# Editing a nanobody against a helix-turn-helix domain-containing protein

The target is a helix-turn-helix domain-containing protein, or possibly one domain of it.

Target sequence: MSKEGAAGVSKTRTSFYRRLYLAHLIATGTDTVVAIMAATGMPRRTAQDTLSALAELDLLCEFEQTPGARHQQGHYRISDWGPINPAWVAAHIDQIRQTLGYP

Starting nanobody: EVQLQASGGGLVQAGGSLRLSCAASGRNVGDYQNAWFRQAPGKEREFVTAITRGRRHPSYTDSVKGRFTISRDNAKNTVYLEMNSLKPEDTAVYYCATKEDRLKVINRIESQYDYWGQGTQVTVSS

The two are predicted to dock like this:
Amino acid sequence: MSKEGAAGVSKTRTSFYRRLYLAHLIATGTDTVVAIMAATGMPRRTAQDTLSALAELDLLCEFEQTPGARHQQGHYRISDWGPINPAWVAAHIDQIRQTLGYP
Amino acid sequence: EVQLQASGGGLVQAGGSLRLSCAASGRNVGDYQNAWFRQAPGKEREFVTAITRGRRHPSYTDSVKGRFTISRDNAKNTVYLEMNSLKPEDTAVYYCATKEDRLKVINRIESQYDYWGQGTQVTVSS
């Protein structure tokens, strides 16, 4: 990853930060794969892999019908943050975003 | 292809307990997301609970939290719903369902589930 070299950030930290950032995006209204891709520039596969990895953090992520939408249209929601402190993530979100190289 | 057989329903007094079973054939229940839905008379079918293939934190609709428990026994290829402290409003036909679980995200949308068992009736009298 070209962005890793600038800060010397490990793949472990980058993977962890991406999961936190995605959970934060979902919690603050960027809650579909298309919206996540638009906000971050990540490929669809990366967005889906990161979603599936939230369970590794003991986060409970749910997919539910968007109010007023067709019955197959849904969005993601973080229903339980488990051991993750969302206030800490929100307070450090700019650092997390910059470490990941997202806009 | 997956075939599902739900059983264990019956008539029970309020405050009582039942355990529903959903026996699967074709593929292992541990490879799918497993869910229970229910349909009360005159109502749309509604989500009750689901568990991902990773066994992380099952999800429950609010009205059953603390009273219902979903579990999975891979050796018996069976999904269970343990129902305690039953109330008359729990009266419904209960359906088990499965879907592919690519993302390990609880899916509450019934149209996203691919395979359905025939229902089992639960009737809770006051």

All structures and binding effects described here come from computation, and none has been measured.

## CDR2 and CDR3 along the target strand

The first candidate changes T to L at position 52, in the binder's CDR2 loop, and it ranks better than the starting design. T52 has no lasting contact with the target, whereas L52 just reaches target L60, a strand residue. Elsewhere, binder K104 settles against target A55 and binder L103 loses touch with target Y76. Bringing two leucines together plausibly helps, though the contact is light. This design becomes the baseline, on which edits are made until another ranks better.

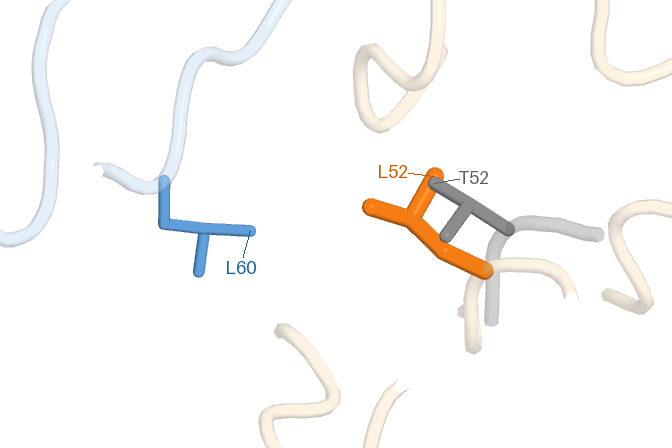
T to L at position 52 beside target L60, with the old side chain in gray, the new one in orange and the target in blue. Throughout, dashed lines are the polar contacts of just the one model drawn; the text follows the consensus of the predictions, so the two can differ.

The next candidate combines L to I at position 52, S to D at position 59, V to I at position 105 and I to P at position 106. It ranks far worse, and the binder cannot be placed reliably on the target. In the baseline, CDR3 residue I106 makes backbone hydrogen bonds with target C61 and F63, and binder S59 hydrogen-bonds to target E62. Proline lacks a backbone NH and aspartate could repel E62, so both are suspects, but neither is tested alone.

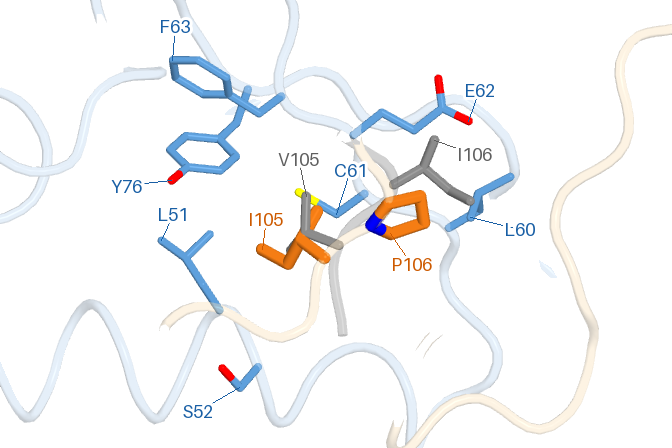
V to I at position 105 and I to P at position 106, with target residues including C61, E62, F63 and Y76.

Changing Q to S at position 112, in CDR3, leaves the ranking about the same. Neither residue holds a persistent contact with the target, so shortening the side chain appears to cost little. The baseline keeps Q112.

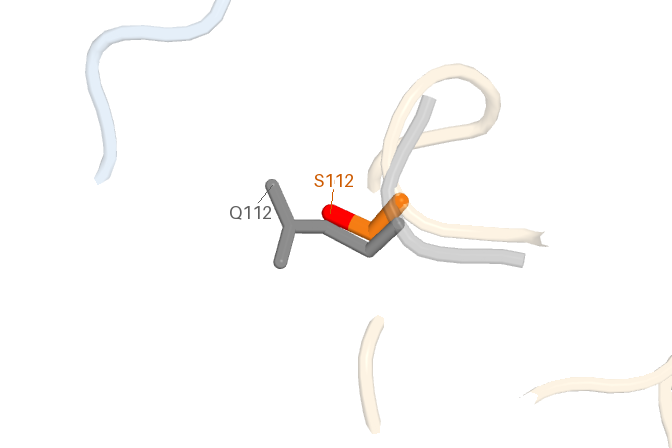
Q to S at position 112, with no target residue near enough to draw.

Another candidate carries R to N at position 55, S to Y at position 59, N to F at position 107 and I to L at position 109. It is a far poorer predicted binder, with no trustworthy model of the complex. In the baseline, binder N107 rests on target F63, and binder I109 lies across target F63, E64 and Q65. Reshaping these CDR3 side chains or disturbing the S59 hydrogen bond could be responsible.

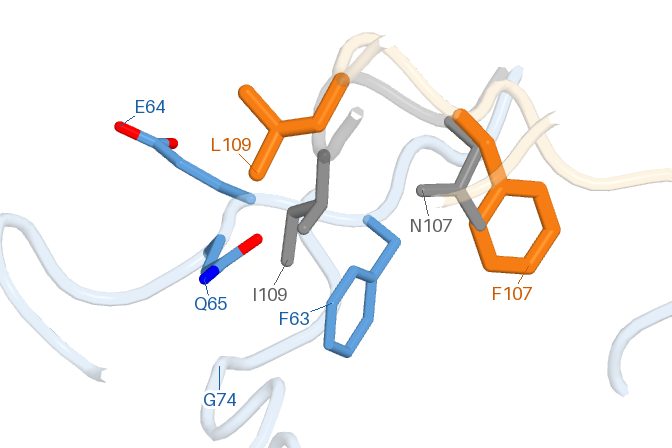
I to L at position 109 and N to F at position 107, near target F63, E64, Q65 and G74.

## Side chains facing the target helix and strand

Together, L to Y at position 103 and N to L at position 107, both in CDR3, are predicted to destabilize the complex greatly. Y103 keeps leucine's contact with Q48 in the target helix and adds a backbone hydrogen bond to target Y76. L107, however, lies against target L60 and E62 instead of F63. Binder V105 also leaves F63, binder R108 loses its backbone bond to it, and binder K104 leaves target A55. This suggests that CDR3 has slipped along the strand, a cost that new contacts between binder H57 and target D58 do not repay.

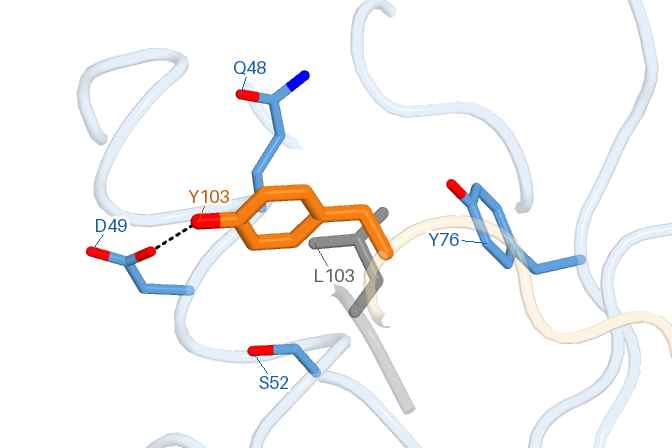
L to Y at position 103, with target Q48, D49, S52 and Y76.

With L to A at position 103 alone, the modelled interaction gets weaker. Alanine gains a backbone hydrogen bond to target S52 but gives up the packing against target Q48, and binder K104 again loses target A55. A methyl group is probably too small to cover this part of the helix.

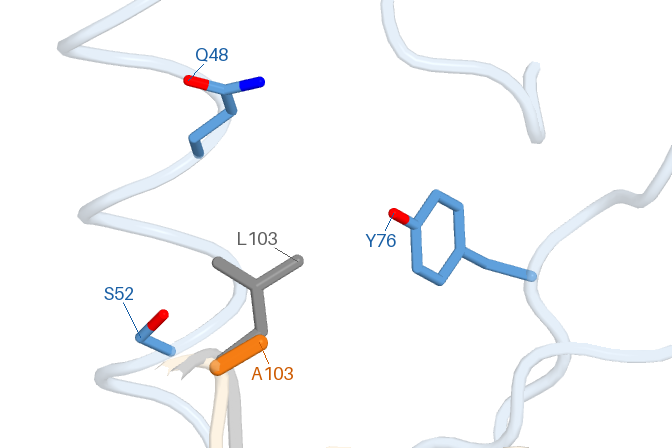
L to A at position 103, with target Q48, S52 and Y76.

The edit S to R at position 59, in CDR2, ranks far worse. Serine's hydrogen bond to target E62 becomes a salt bridge, and the arginine also leans on target L60. These contacts look favorable and do not explain the result. One possibility is that a long, charged side chain is costly to confine and strip of water where a small hydroxyl already fits.

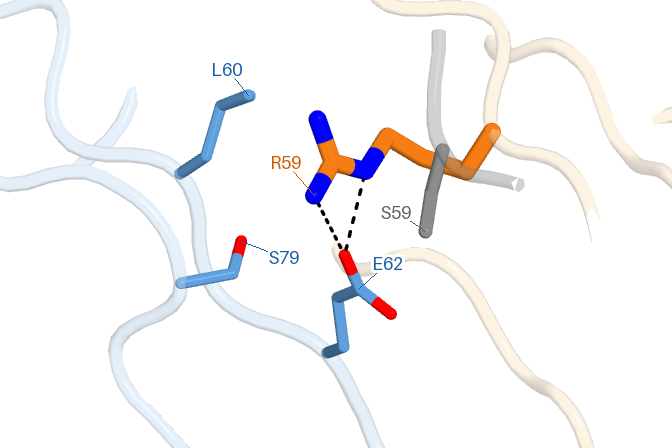
S to R at position 59, with target L60, E62 and S79.

Changing L to F at position 103 gives a poorer predicted binder. Both side chains sit against target Q48, so the contacts offer no clear reason. Since alanine also ranks worse, the site may prefer leucine's intermediate size and branched shape to either a methyl group or a flat ring.

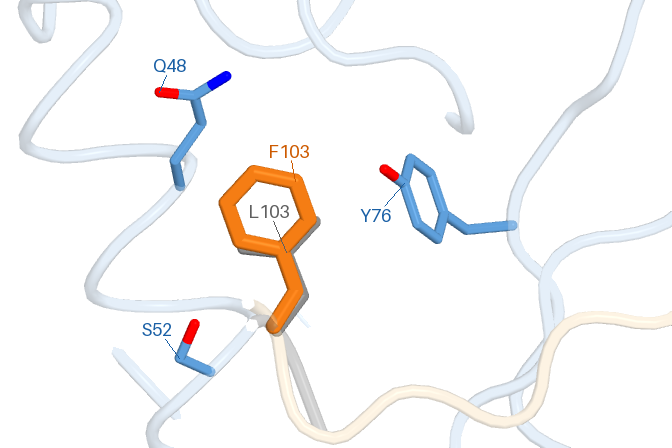
L to F at position 103, with target Q48, S52 and Y76.

The candidate with I to T at position 106 ranks worse. T106 preserves the backbone bonds to target C61 and F63 and the packing against target E62, but loses isoleucine's contact with target L60. Binder H57 now presses on L60, apparently without making up the difference. Even where the backbone does the hydrogen bonding, a hydrophobic side chain seems to contribute.

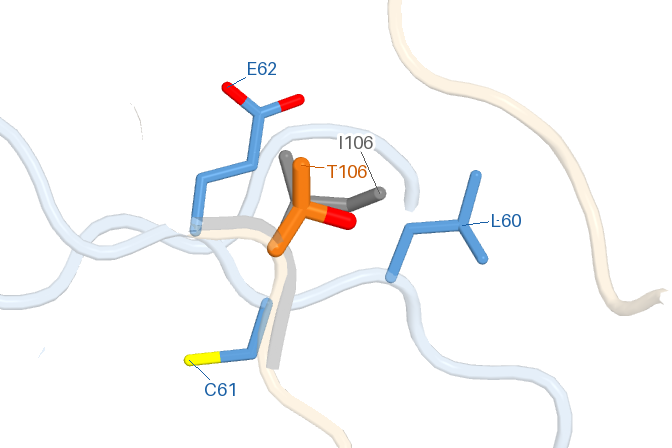
I to T at position 106, with target L60, C61 and E62.

Further along CDR3, I to T at position 109 makes the modelled interaction much weaker. Isoleucine spans target F63, E64 and Q65, while threonine retains only Q65 and hydrogen-bonds to its backbone. Binder R108 shifts its packing from target E64 to E62, binder S111 bonds to Q65, and binder Q112 meets F63. The likely lesson is that added polar contacts, which must compete with water, cannot replace the nonpolar cover over this stretch of strand.

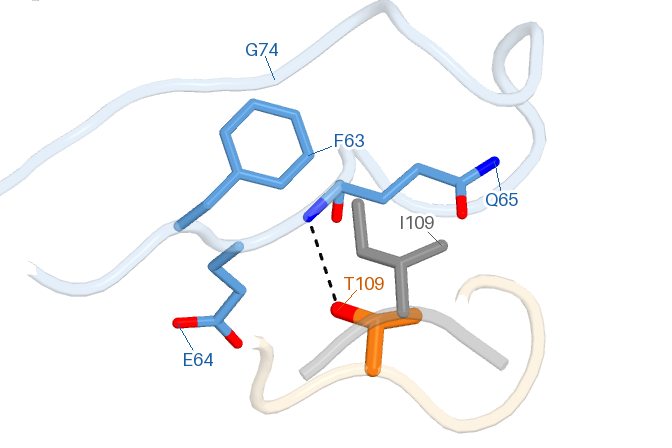
I to T at position 109, with target F63, E64, Q65 and G74.

## Around target D58, E62 and F63

Back in CDR2, R to A at position 55 has little effect on the ranking. The arginine only grazes target A55, D58 and L59, and alanine makes no consistent contact. Such glancing contacts appear to be worth little. The baseline stays as it is, with R55.

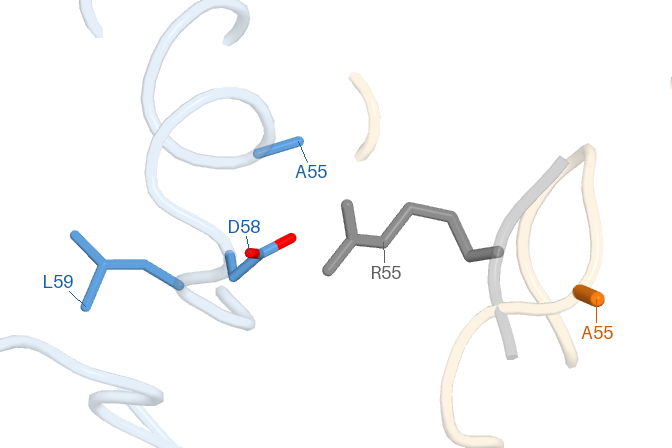
R to A at binder position 55, with target A55, D58 and L59.

One candidate brings together H to L at position 57, S to G at position 59, L to Y at position 103 and I to Y at position 109. It ranks far worse, and its placement on the target is uncertain. Glycine cannot supply serine's side-chain bond to target E62, and tyrosine may be too bulky where I109 lies along the target strand. Without a dependable structure or separate tests, these remain guesses.

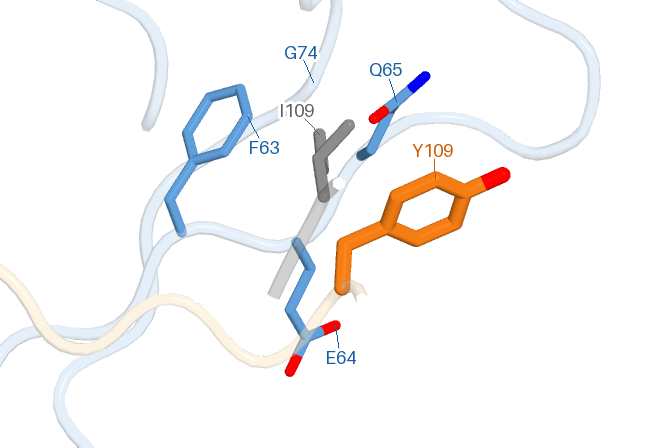
I to Y at position 109, with target F63, E64, Q65 and G74.

Pairing R to G at position 55 with I to V at position 109 leaves the modelled interaction essentially unchanged. G55 loses arginine's faint contacts, and binder H57 closes in on target L60. V109 still covers target F63, E64 and Q65. Valine is about the size of threonine, which suggests that threonine's trouble here is its polarity. Neither edit is carried forward.

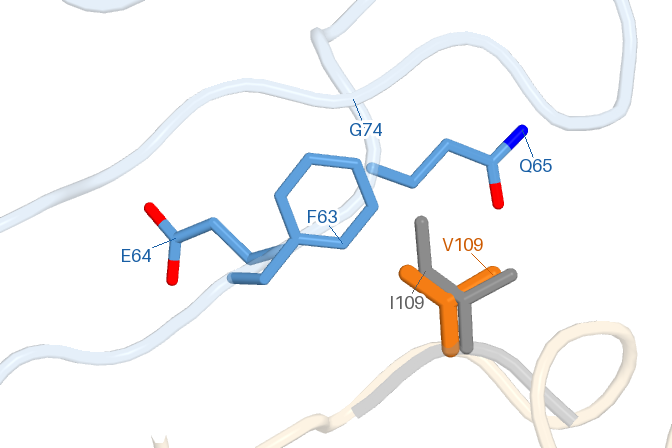
I to V at position 109, with target F63, E64, Q65 and G74.

On its own, S to H at position 59 is predicted to destabilize the complex severely. No reliable bound arrangement emerges, so histidine's contacts are unknown. Taken with the arginine result, this suggests that larger side chains fit poorly where serine bonds to target E62.

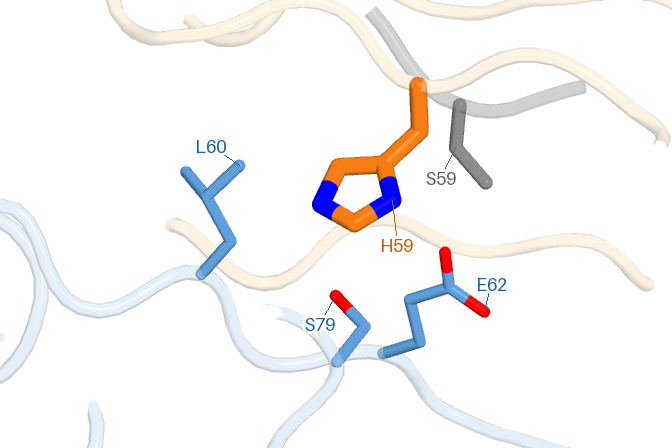
S to H at position 59, with target L60, E62 and S79.

Within CDR3, a candidate combines L to H at position 103, K to R at position 104, V to A at position 105 and R to Y at position 108. The result is a far poorer predicted binder that cannot be positioned with confidence. Baseline V105 nestles among target C61, E62, F63 and Y76, a space alanine would fill less well, and tyrosine cannot reproduce the salt bridge from R108 to target E62. The share of each edit is unknown.

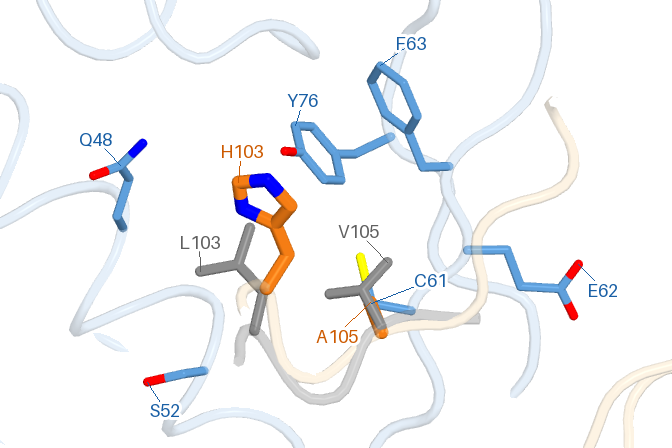
L to H at position 103 and V to A at position 105, overlaid on the baseline pose, with target Q48, S52, C61, E62, F63 and Y76.

The single edit R to S at position 108 ranks far worse, again without a credible bound structure. In the baseline, R108 forms the salt bridge to target E62, lies against target E64 and pairs its backbone with that of target F63. Serine could in principle keep the backbone bond, so arginine's charge and reach probably matter, despite the nearby positive charge of target R77.

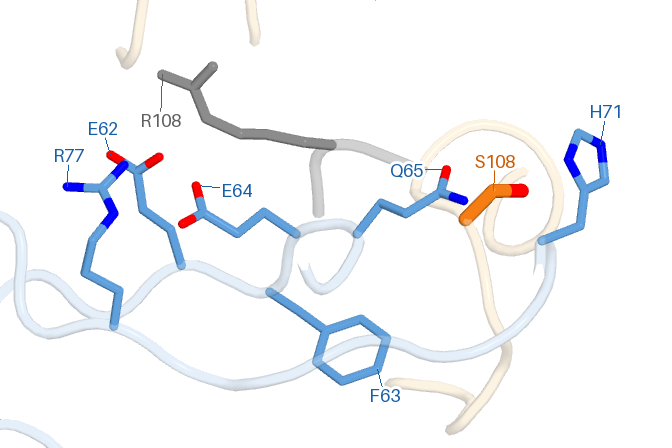
R to S at position 108, overlaid on the baseline pose, with target residues including E62, F63, E64 and R77.

## The helix face and the flanks of the loops

With L to H at position 103, the modelled interaction gets weaker. Histidine hydrogen-bonds to target S52, including through backbone, but no longer rests on target Q48. As with alanine, bonding to S52 seems a poor trade for leucine's fit.

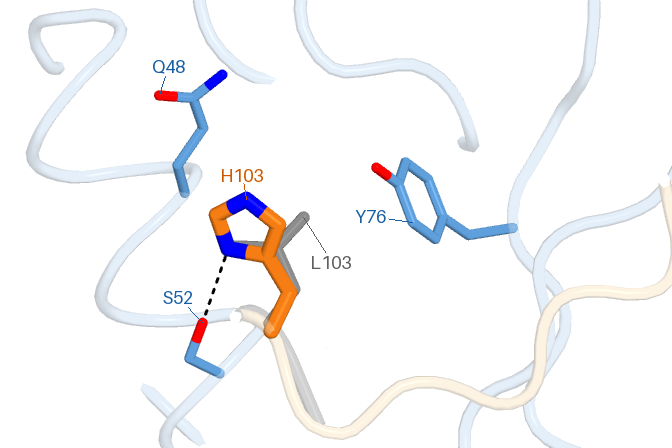
L to H at position 103, with target Q48, S52 and Y76.

The candidate with P to T at position 58, in CDR2, and E to A at position 110, in CDR3, ranks better. T58 brushes target L60, where proline has no regular contact, and neighboring binder H57 now sits against L60. Position 110 stays clear of the target before and after. Removing proline may let CDR2 settle, but the edits are not separated and the small contact changes explain little. Both enter the baseline.

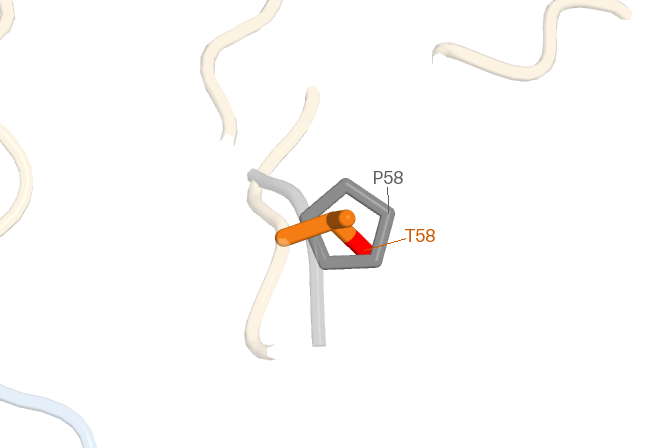
P to T at position 58, with no target residue near enough to draw.

On that baseline, a candidate adds N to S at position 28 in CDR1, R to S at position 56 in CDR2, and E to D at position 100 and K to L at position 104 in CDR3. It is a better predicted binder, and all these edits are kept. K104 only skims target S52 and A55, whereas L104 packs against both and makes a backbone hydrogen bond to S52. The other edited positions have no stable target contact on either side of this change. Binder Q112 gains target F63, while binder R55 loses its salt bridge to target D58 and its bond to the backbone of target A55. Leucine fitting over small helix residues is a plausible cause of the gain, although no candidate isolates it.

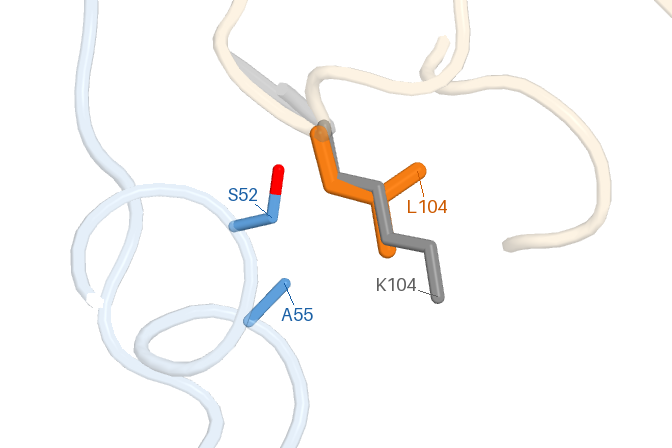
K to L at position 104, with target S52 and A55.

## The interface as a whole

This last baseline is the best design, and it ranks far better than the start, with a confidently predicted interface. Its new residues are S28, L52, S56, T58, D100, L104 and A110.

Final nanobody: EVQLQASGGGLVQAGGSLRLSCAASGRSVGDYQNAWFRQAPGKEREFVTAILRGRSHTSYTDSVKGRFTISRDNAKNTVYLEMNSLKPEDTAVYYCATKDDRLLVINRIASQYDYWGQGTQVTVSS

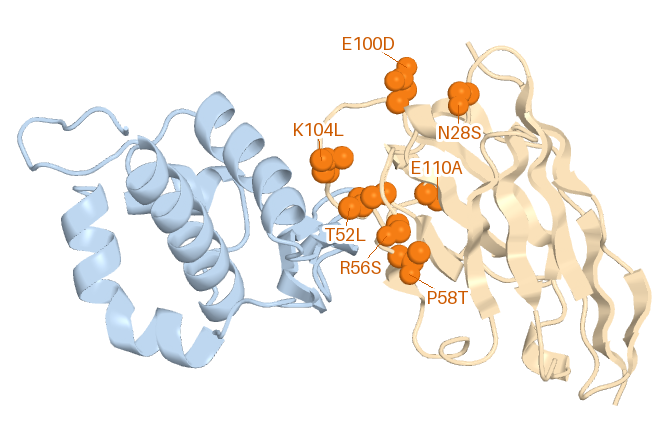
The final complex, with the target in pale blue, the binder in pale orange and side chains that differ from the start as orange spheres.

The predictions favor a binder whose CDR3 runs along the target strand, with the backbone of I106 bonded to target C61 and F63 and that of R108 to F63. Around that pairing, they favor isoleucine at position 106 to reach target L60, arginine at 108 for target E62, and a branched nonpolar residue, isoleucine or valine, at 109. Binder V105 and N107 also contact target F63, though they are only ever edited alongside other positions.

In CDR2, the preference is for a small serine at position 59 to hydrogen-bond with target E62, and for leucine at 52, which joins binder H57 against target L60. Facing the target helix, leucine at 103 outranks every replacement tried, and leucine at 104 belongs to the best combination. Binder positions 55 and 112 tolerate smaller residues where tested.

The predictions disfavor bulky residues at position 59, threonine at 106 or 109, loss of the arginine at 108, and edits that threaten the backbone pairing. On this target, they generally favor keeping well-fitted packing over trading it for an extra hydrogen bond.